Design review: a minibinder against Rhizobium etli NrdI

The target is NrdI from Rhizobium etli, a flavodoxin-like protein associated with ribonucleotide reductase. The modelled site centres on a target strand and the loop leading into it, flanked by helices that offer both nonpolar surface and several arginines.

Target sequence: MGLIVYYSSRSENTHRFVARLGLRAARIPASGADAFHIREPFVLVVPTYSSGDGKGAVPKQVIRCLNDAENRKHIRGVIAAGNSNFGETYGLAGDVISRKCQVPYLYRFELMGTEEDVANVKHGMERFWTREQL

Starting binder, 71 residues: MKTYSFKEALKILREEAAKKRLKPGVVYRAFKILFLSDEDTFTEEELDKIKSILRENAGKSKYSDLDDDNQ

Modelled complex:
């Protein structure tokens, strides 16, 4: 079973989504003072930030985590949370990370996700790790 | 009929997606099909349909400047 790595703001929406998956997970710290090392393959669940122009879509905590090459080499995919009020930039953090890290953008959900989102991601992740090893 | 494993299909789509700037959400639409599929293998025809999603939405991205120079 693989690892979910995620960041969640003070709203806790992304945390609530990840908790509902019931999969093994690690939370990126809000503070840059804490060391955060990932030593196994993972899929990232990331919220999208945006001022409407698309800049700053990826939280700085996630950027700092992935700028560490020892963490970055283990990413296998990205799942993004968004807010439909952002229009076309809904879930843009997933597009940015998918391109820069060259990983699949596997799923996108709004806020803390619906029951269907949780079921889809749980099913997809169970198959993702099995099928990656074949 | 040539078929590809899930791992091979992911690699093919990653390579296709890397060729051009794409509109927001296009990469998601393509990879979601593989991620949610119950199939263990994919034919070349199935992959070509998914790759067409990437090609149809390339070449005219008004978001081409977004976060492009962040590392």
């Amino acid at each position: 079973m693989g690892l979910i790595v995620y960041y969640s703001s003070r709203s806790e929406n992304t945390h609530r989504f990840v908790a509902r998956l019931g999969l093994r997970a690690a939370r990126i710290p809000a503070s840059g003072a804490d060391a955060f090392h990932i030593r196994e393959p993972f899929v990232l669940v990331v919220p999208t930030y945006s001022s409407g122009d698309g800049k700053g879509a990826v939280p700085k905590q996630v950027i700092r985590c992935l700028n560490d090459a020892e963490n970055r080499k283990h990413i296998r995919g990205v799942i993004a949370a968004g807010n439909s009020n952002f229009g076309e930039t809904y879930g843009l953090a997933g597009d940015v990370i998918s391109r820069k890290c060259q990983v699949p953008y596997l799923y996108r959900f709004e806020l803390m996700g619906t029951e269907e989102d949780v079921a889809n991601v749980k099913h997809g992740m169970e198959r993702f790790w099995t099928r990656e090893q074949l | 009929m040539k078929t590809y494993s899930f791992k091979e299909a992911l690699k093919i789509l990653r390579e296709e997606a890397a060729k051009k700037r794409l509109k927001p959400g296009v990469v998601y639409r393509a990879f979601k099909i593989l991620f949610l599929s119950d199939e263990d293998t994919f034919t070349e025809e199935e992959l070509d349909k998914i790759k067409s999603i990437l090609r149809e939405n390339a070449g005219k991205s008004k978001y081409s400047d977004l976060d492009d120079d962040n590392q």

All structures and effects described here come from a prediction model, with no binding measured. Each round is compared with the working design, the best variant up to that point. Changed residues belong to the binder, and the residues they contact belong to the target.

Round 1. Y28->V replaces a tyrosine in binder helix 2 that lies against target Y105, Y107 and R108. Predicted affinity rises sharply, and this becomes the working design. Valine touches the same residues, while binder K32 gains contact with Y107 and binder F6 with E132. The smaller side chain probably lets the helix settle better against the target strand.

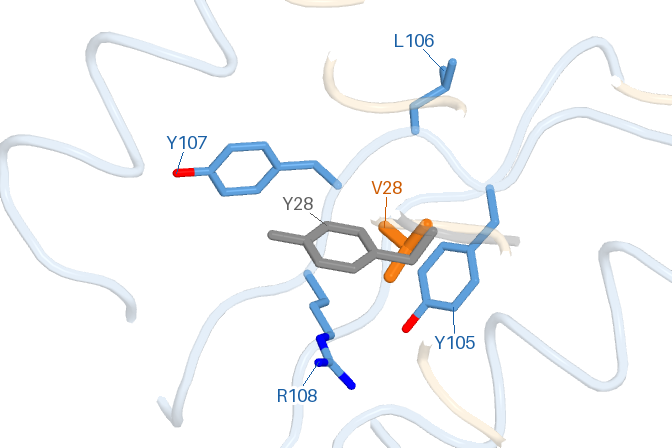
Y28->V beside target Y105, Y107 and R108, with the old side chain gray, the new one orange and target residues blue. Here and below, any dashes link polar atoms that lie close in one sampled model; the discussion ignores those that don't recur across predictions.

Round 2. F6->W + L10->W + V28->Y enlarges residues that touch, respectively, target F128, R131 and E132; P104; and Y105, Y107 and R108. By the model, the variant is far less likely to bind, and it is dropped. W6 loses E132, W10 adds V103, and binder K32 leaves Y107. Undoing round 1 may explain the loss, so the tryptophans cannot be judged separately.

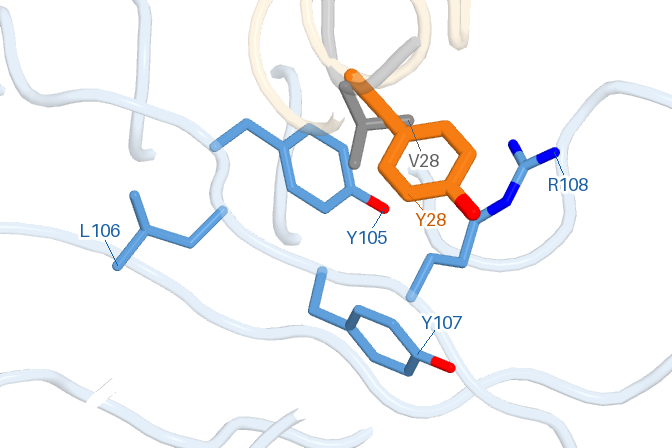
V28->Y with target Y105 through R108.

Round 3. V28->I + S37->Q + D67->E alters the valine on the target strand, a serine whose backbone hydrogen-bonds to R131, and an aspartate touching K100. Predicted affinity falls steeply, and the working design stands. The model cannot place this binder reliably, so no contacts are available to explain the result.

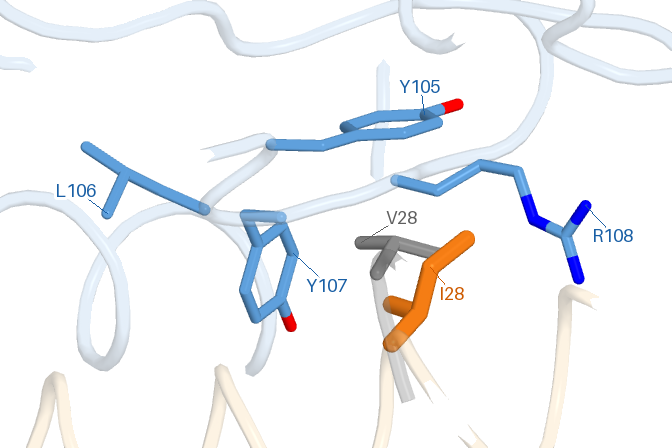
V28->I beside target Y105 through R108.

Round 4. E39->A trims a loop residue that makes a backbone hydrogen bond to target R131. Predicted affinity is essentially unchanged, and E39 stays. Alanine makes the same bond, suggesting that the acidic side chain adds little.

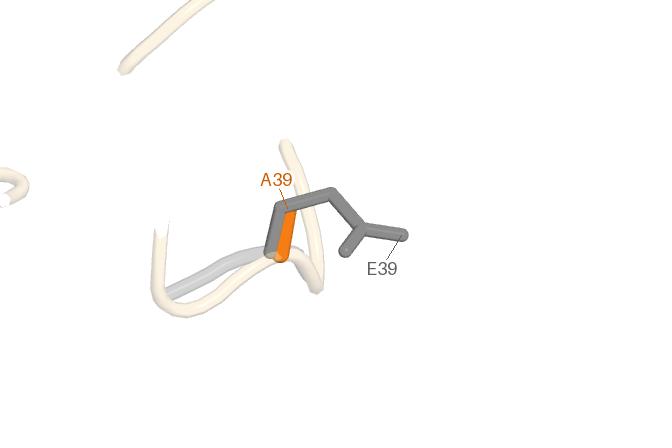
E39->A, with no target residue near enough to draw.

Round 5. L34->F + L36->F + D69->A changes two helix 2 leucines and an aspartate with no steady contact. L34 bonds through its backbone to target R131, and L36 rests on Y107 and N120. Binding becomes much less likely, by the model, and nothing is kept. No dependable pose emerges, so crowding by the new rings is only a possibility.

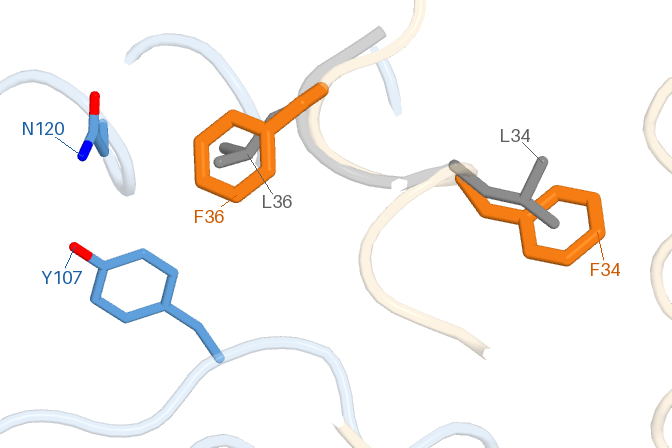
L34->F + L36->F with target Y107 and N120.

Round 6. R14->I + V27->R + V28->A acts on both helices. R14 touches target V103, V27 grazes D95, S98 and Y105, and V28 meets Y105, Y107 and R108. Predicted affinity rises, and all three changes are carried forward. I14 spreads over Q102, V103 and P104, R27 lies on Y105 despite the like charge of target R99 nearby, and A28 gives up Y107. Better nonpolar packing by I14 is plausible, but its effect is not isolated.

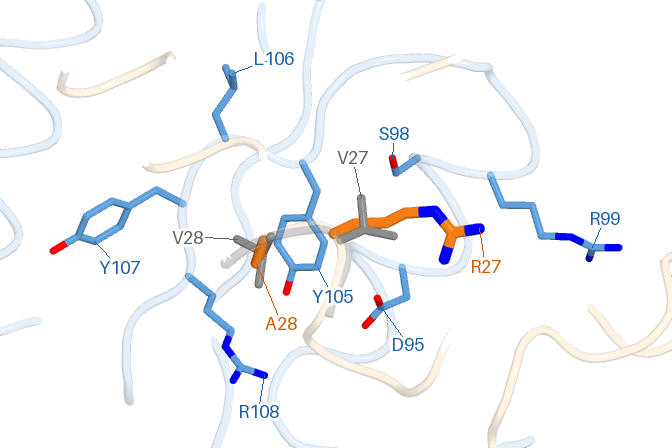
V27->R + V28->A with target R99, Y105, Y107 and R108.

Round 7. V26->T adds a hydroxyl to a position that only brushes target D95. Predicted affinity holds level, so valine remains. Threonine's contact is just as marginal, which probably explains the indifference.

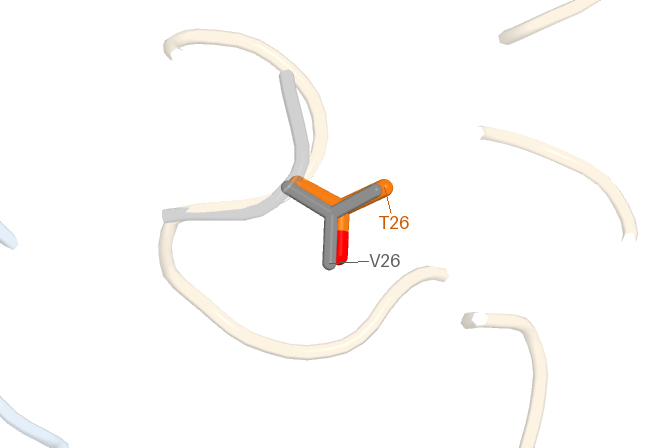
V26->T, with no target residue within drawing range.

Round 8. L13->V + V26->T + A28->E combines a position with no steady target contact, the one skimming D95, and the alanine against Y105 and R108. The model rates this variant more likely to bind, and it becomes the working design. E28 regains Y107, forms a salt bridge with R108 and hydrogen-bonds to that arginine's backbone, while V13 and T26 add no contacts. The charge pairing is an attractive explanation, since V26->T alone is neutral, but V13 could also act through the binder's own packing.

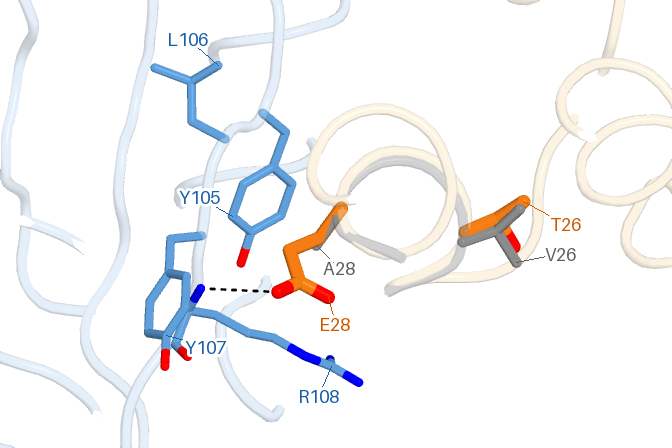
V26->T + A28->E with target Y105 through R108.

Round 9. P24->K + L36->Y + S37->Y replaces the proline on target L92, the leucine on Y107 and N120, and the serine whose backbone bonds to R127 and R131. There is a large fall in predicted affinity, and the changes are discarded. The binder's placement is uncertain, leaving added bulk and lost proline rigidity as untested explanations.

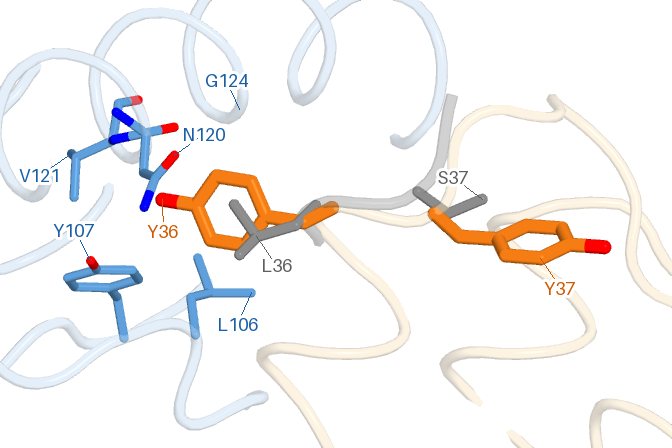
L36->Y + S37->Y laid onto the earlier design's pose, near target Y107, N120 and G124.

Round 10. D40->M replaces a loop aspartate that forms a salt bridge with target R127. The variant is about as likely to bind, by the model, and D40 is retained. Methionine lies against R131 instead, so either that packing compensates or the exposed salt bridge is worth little.

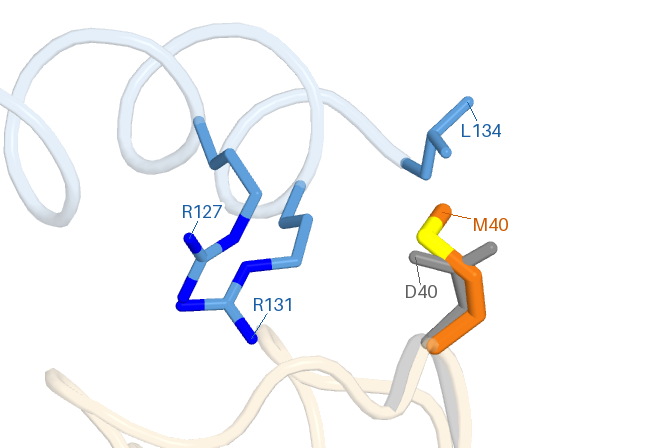
D40->M with target R127, R131 and L134.

Round 11. L10->V shortens a helix 1 side chain resting on target P104. Predicted affinity hardly moves, and leucine stays. Valine still reaches the proline, so a smaller aliphatic group appears sufficient.

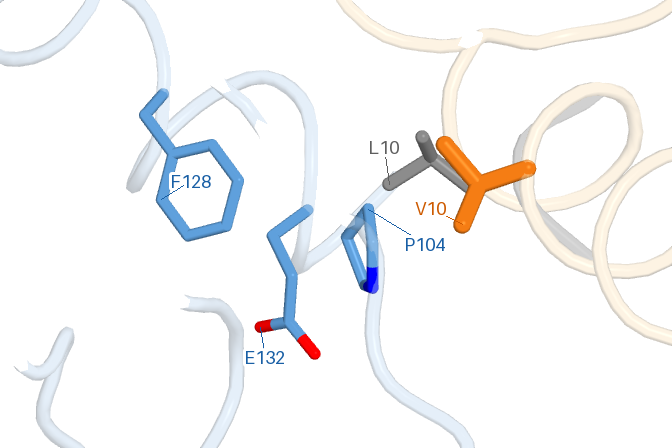
L10->V with target P104, F128 and E132.

Round 12. F31->K swaps the ring covering target P104 and Y105 for a charged chain. Predicted affinity falls heavily, and F31 is kept. Although the variant has no reliable pose, this single change pins the loss on position 31. Lysine probably cannot replace the ring's broad nonpolar contact, and burying its charge would be costly.

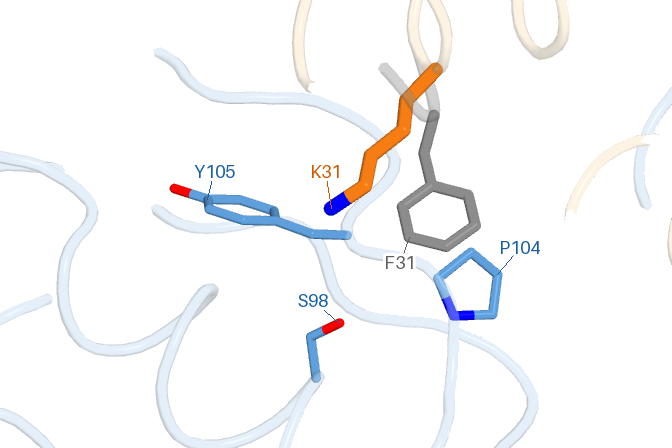
F31->K beside target S98, P104 and Y105.

Round 13. F6->E + P24->R + S37->E introduces three charges. F6 touches target F128, R131 and E132, P24 sits on L92, and the S37 backbone bonds to R127 and R131. The model makes binding far less likely, so the working design is unchanged. E6 pairs with R131 but leaves F128 and E132, R24 stays on L92, and E37 holds only R127. Binder E28 also loses its bond to the R108 backbone. These scattered losses seem to outweigh the new salt bridge.

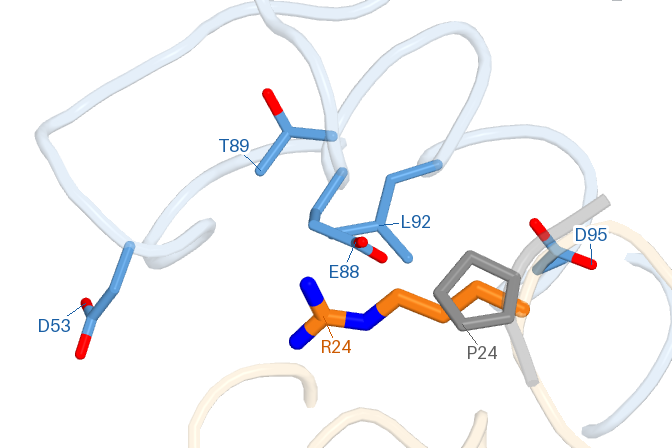
P24->R with target E88, T89, L92 and D95.

Round 14. T3->K + S5->T + F6->L changes two strand residues lacking steady target contacts, plus the ring on F128, R131 and E132. Predicted affinity stays about the same, and none is adopted. L6 keeps F128 and R131, and binder L10 now also reaches F128, suggesting that this patch does not require an aromatic partner.

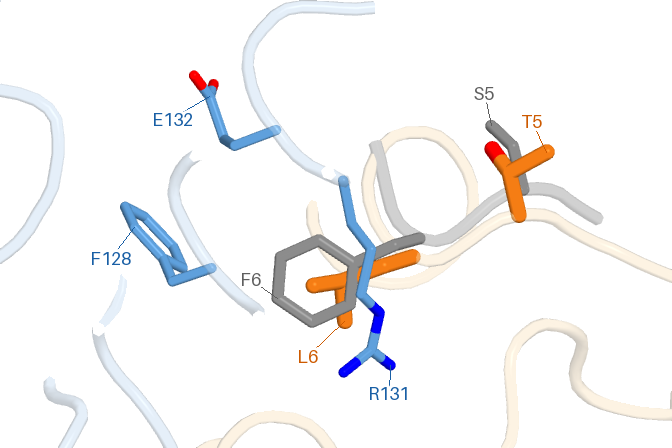
S5->T + F6->L with target F128, R131 and E132.

Round 15. R27->W + F35->Y + L36->V reworks helix 2. R27 lies on target R99 and Y105, F35 sits among L106, V121, G124, M125 and F128, and L36 touches Y107 and N120. Predicted affinity falls a long way, and the variant is set aside. W27 adds S98, Y35 hydrogen-bonds to the backbones of V121 and M125, and V36 loses steady contact. Burying a hydroxyl in a nonpolar pocket and shortening the leucine may both contribute.

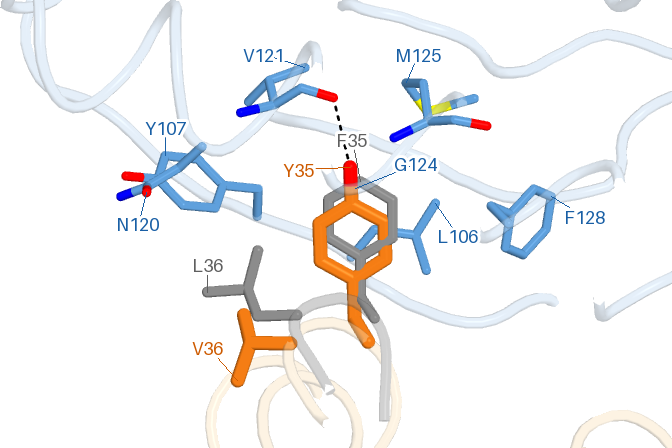
F35->Y + L36->V among target L106, Y107, N120, V121, M125 and F128.

Round 16. I14->M + D40->V + K62->I alters the contact with target Q102 and V103, the salt bridge to R127, and a glancing contact with E88. This variant is less likely to bind, by the model, and is not kept. M14 adds P104, but V40 and I62 make no steady contact, and binder E39 loses its backbone bond to R131. Since round 10 tolerates losing the salt bridge, a wider loosening of the loops may be responsible.

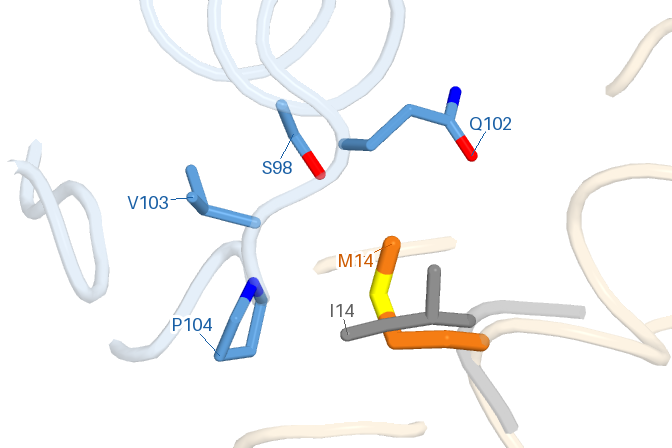
I14->M beside target Q102, V103 and P104.

Round 17. R27->W + K32->V + S37->N replaces the arginine on target R99 and Y105, the lysine on Y107, and the serine bonded through its backbone to R127 and R131. A steep fall in predicted affinity leaves the working design in place. With no trustworthy pose, the cause remains open.

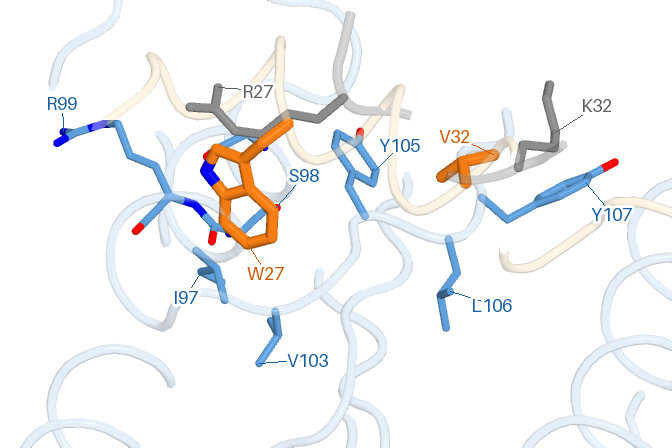
R27->W + K32->V laid onto the earlier design's pose, near target R99, Y105 and Y107.

Round 18. E28->V + E39->A + E56->K replaces three glutamates: one paired with target R108, one with a backbone bond to R131, and one without steady contact. Predicted affinity is about level, and the changes are not taken up. V28 still touches Y105, Y107 and R108, A39 keeps the backbone bond, and K56 gains no contact. The R108 salt bridge therefore looks dispensable, which tempers the reading of round 8.

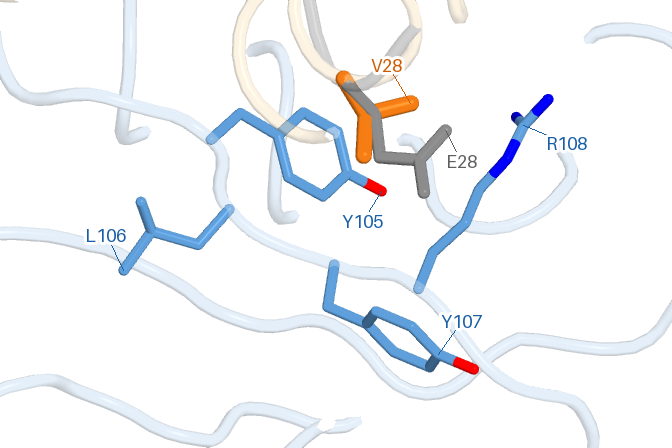
E28->V with target Y105 through R108.

The best design overall comes from round 8 and differs from the start by L13->V + R14->I + V26->T + V27->R + Y28->E. Its predicted affinity is far higher than the starting binder's, and its interface is modelled with confidence.

Final sequence: MKTYSFKEALKIVIEEAAKKRLKPGTRERAFKILFLSDEDTFTEEELDKIKSILRENAGKSKYSDLDDDNQ

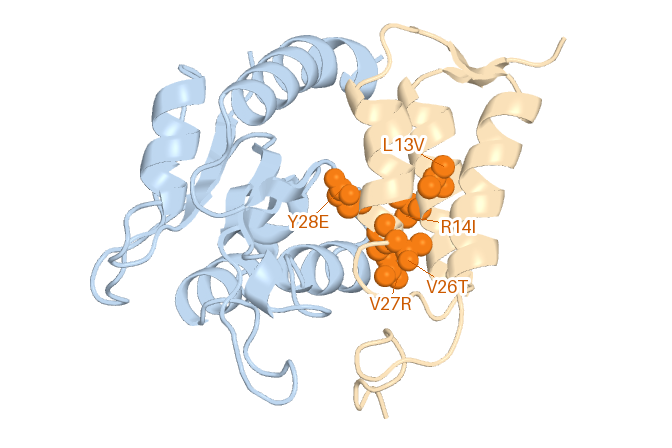
The final complex, with the target pale blue, the binder pale orange and side chains that differ from the start as orange spheres.

The predictions favor an interface carried by binder helix 2. At position 28, valine is far better than tyrosine against the target strand, and alanine and glutamate also feature in improved designs. Position 31 favors phenylalanine over lysine on target P104 and Y105. F35 in its nonpolar pocket and L36 on target Y107 and N120 look worth preserving, though the evidence comes from combined changes. Helix 1 adds nonpolar support, with phenylalanine or leucine at 6, leucine or valine at 10, and isoleucine at 14.

The binder loop from 37 to 40 holds target R127 and R131 largely through its backbone, and it tolerates alanine at 39 or methionine at 40. The clearest things to avoid are tyrosine at 28 and lysine at 31. Every variant that alters binder P24, L36 or S37, or puts tryptophan at 27, also loses much predicted affinity, although none of those changes is tested alone.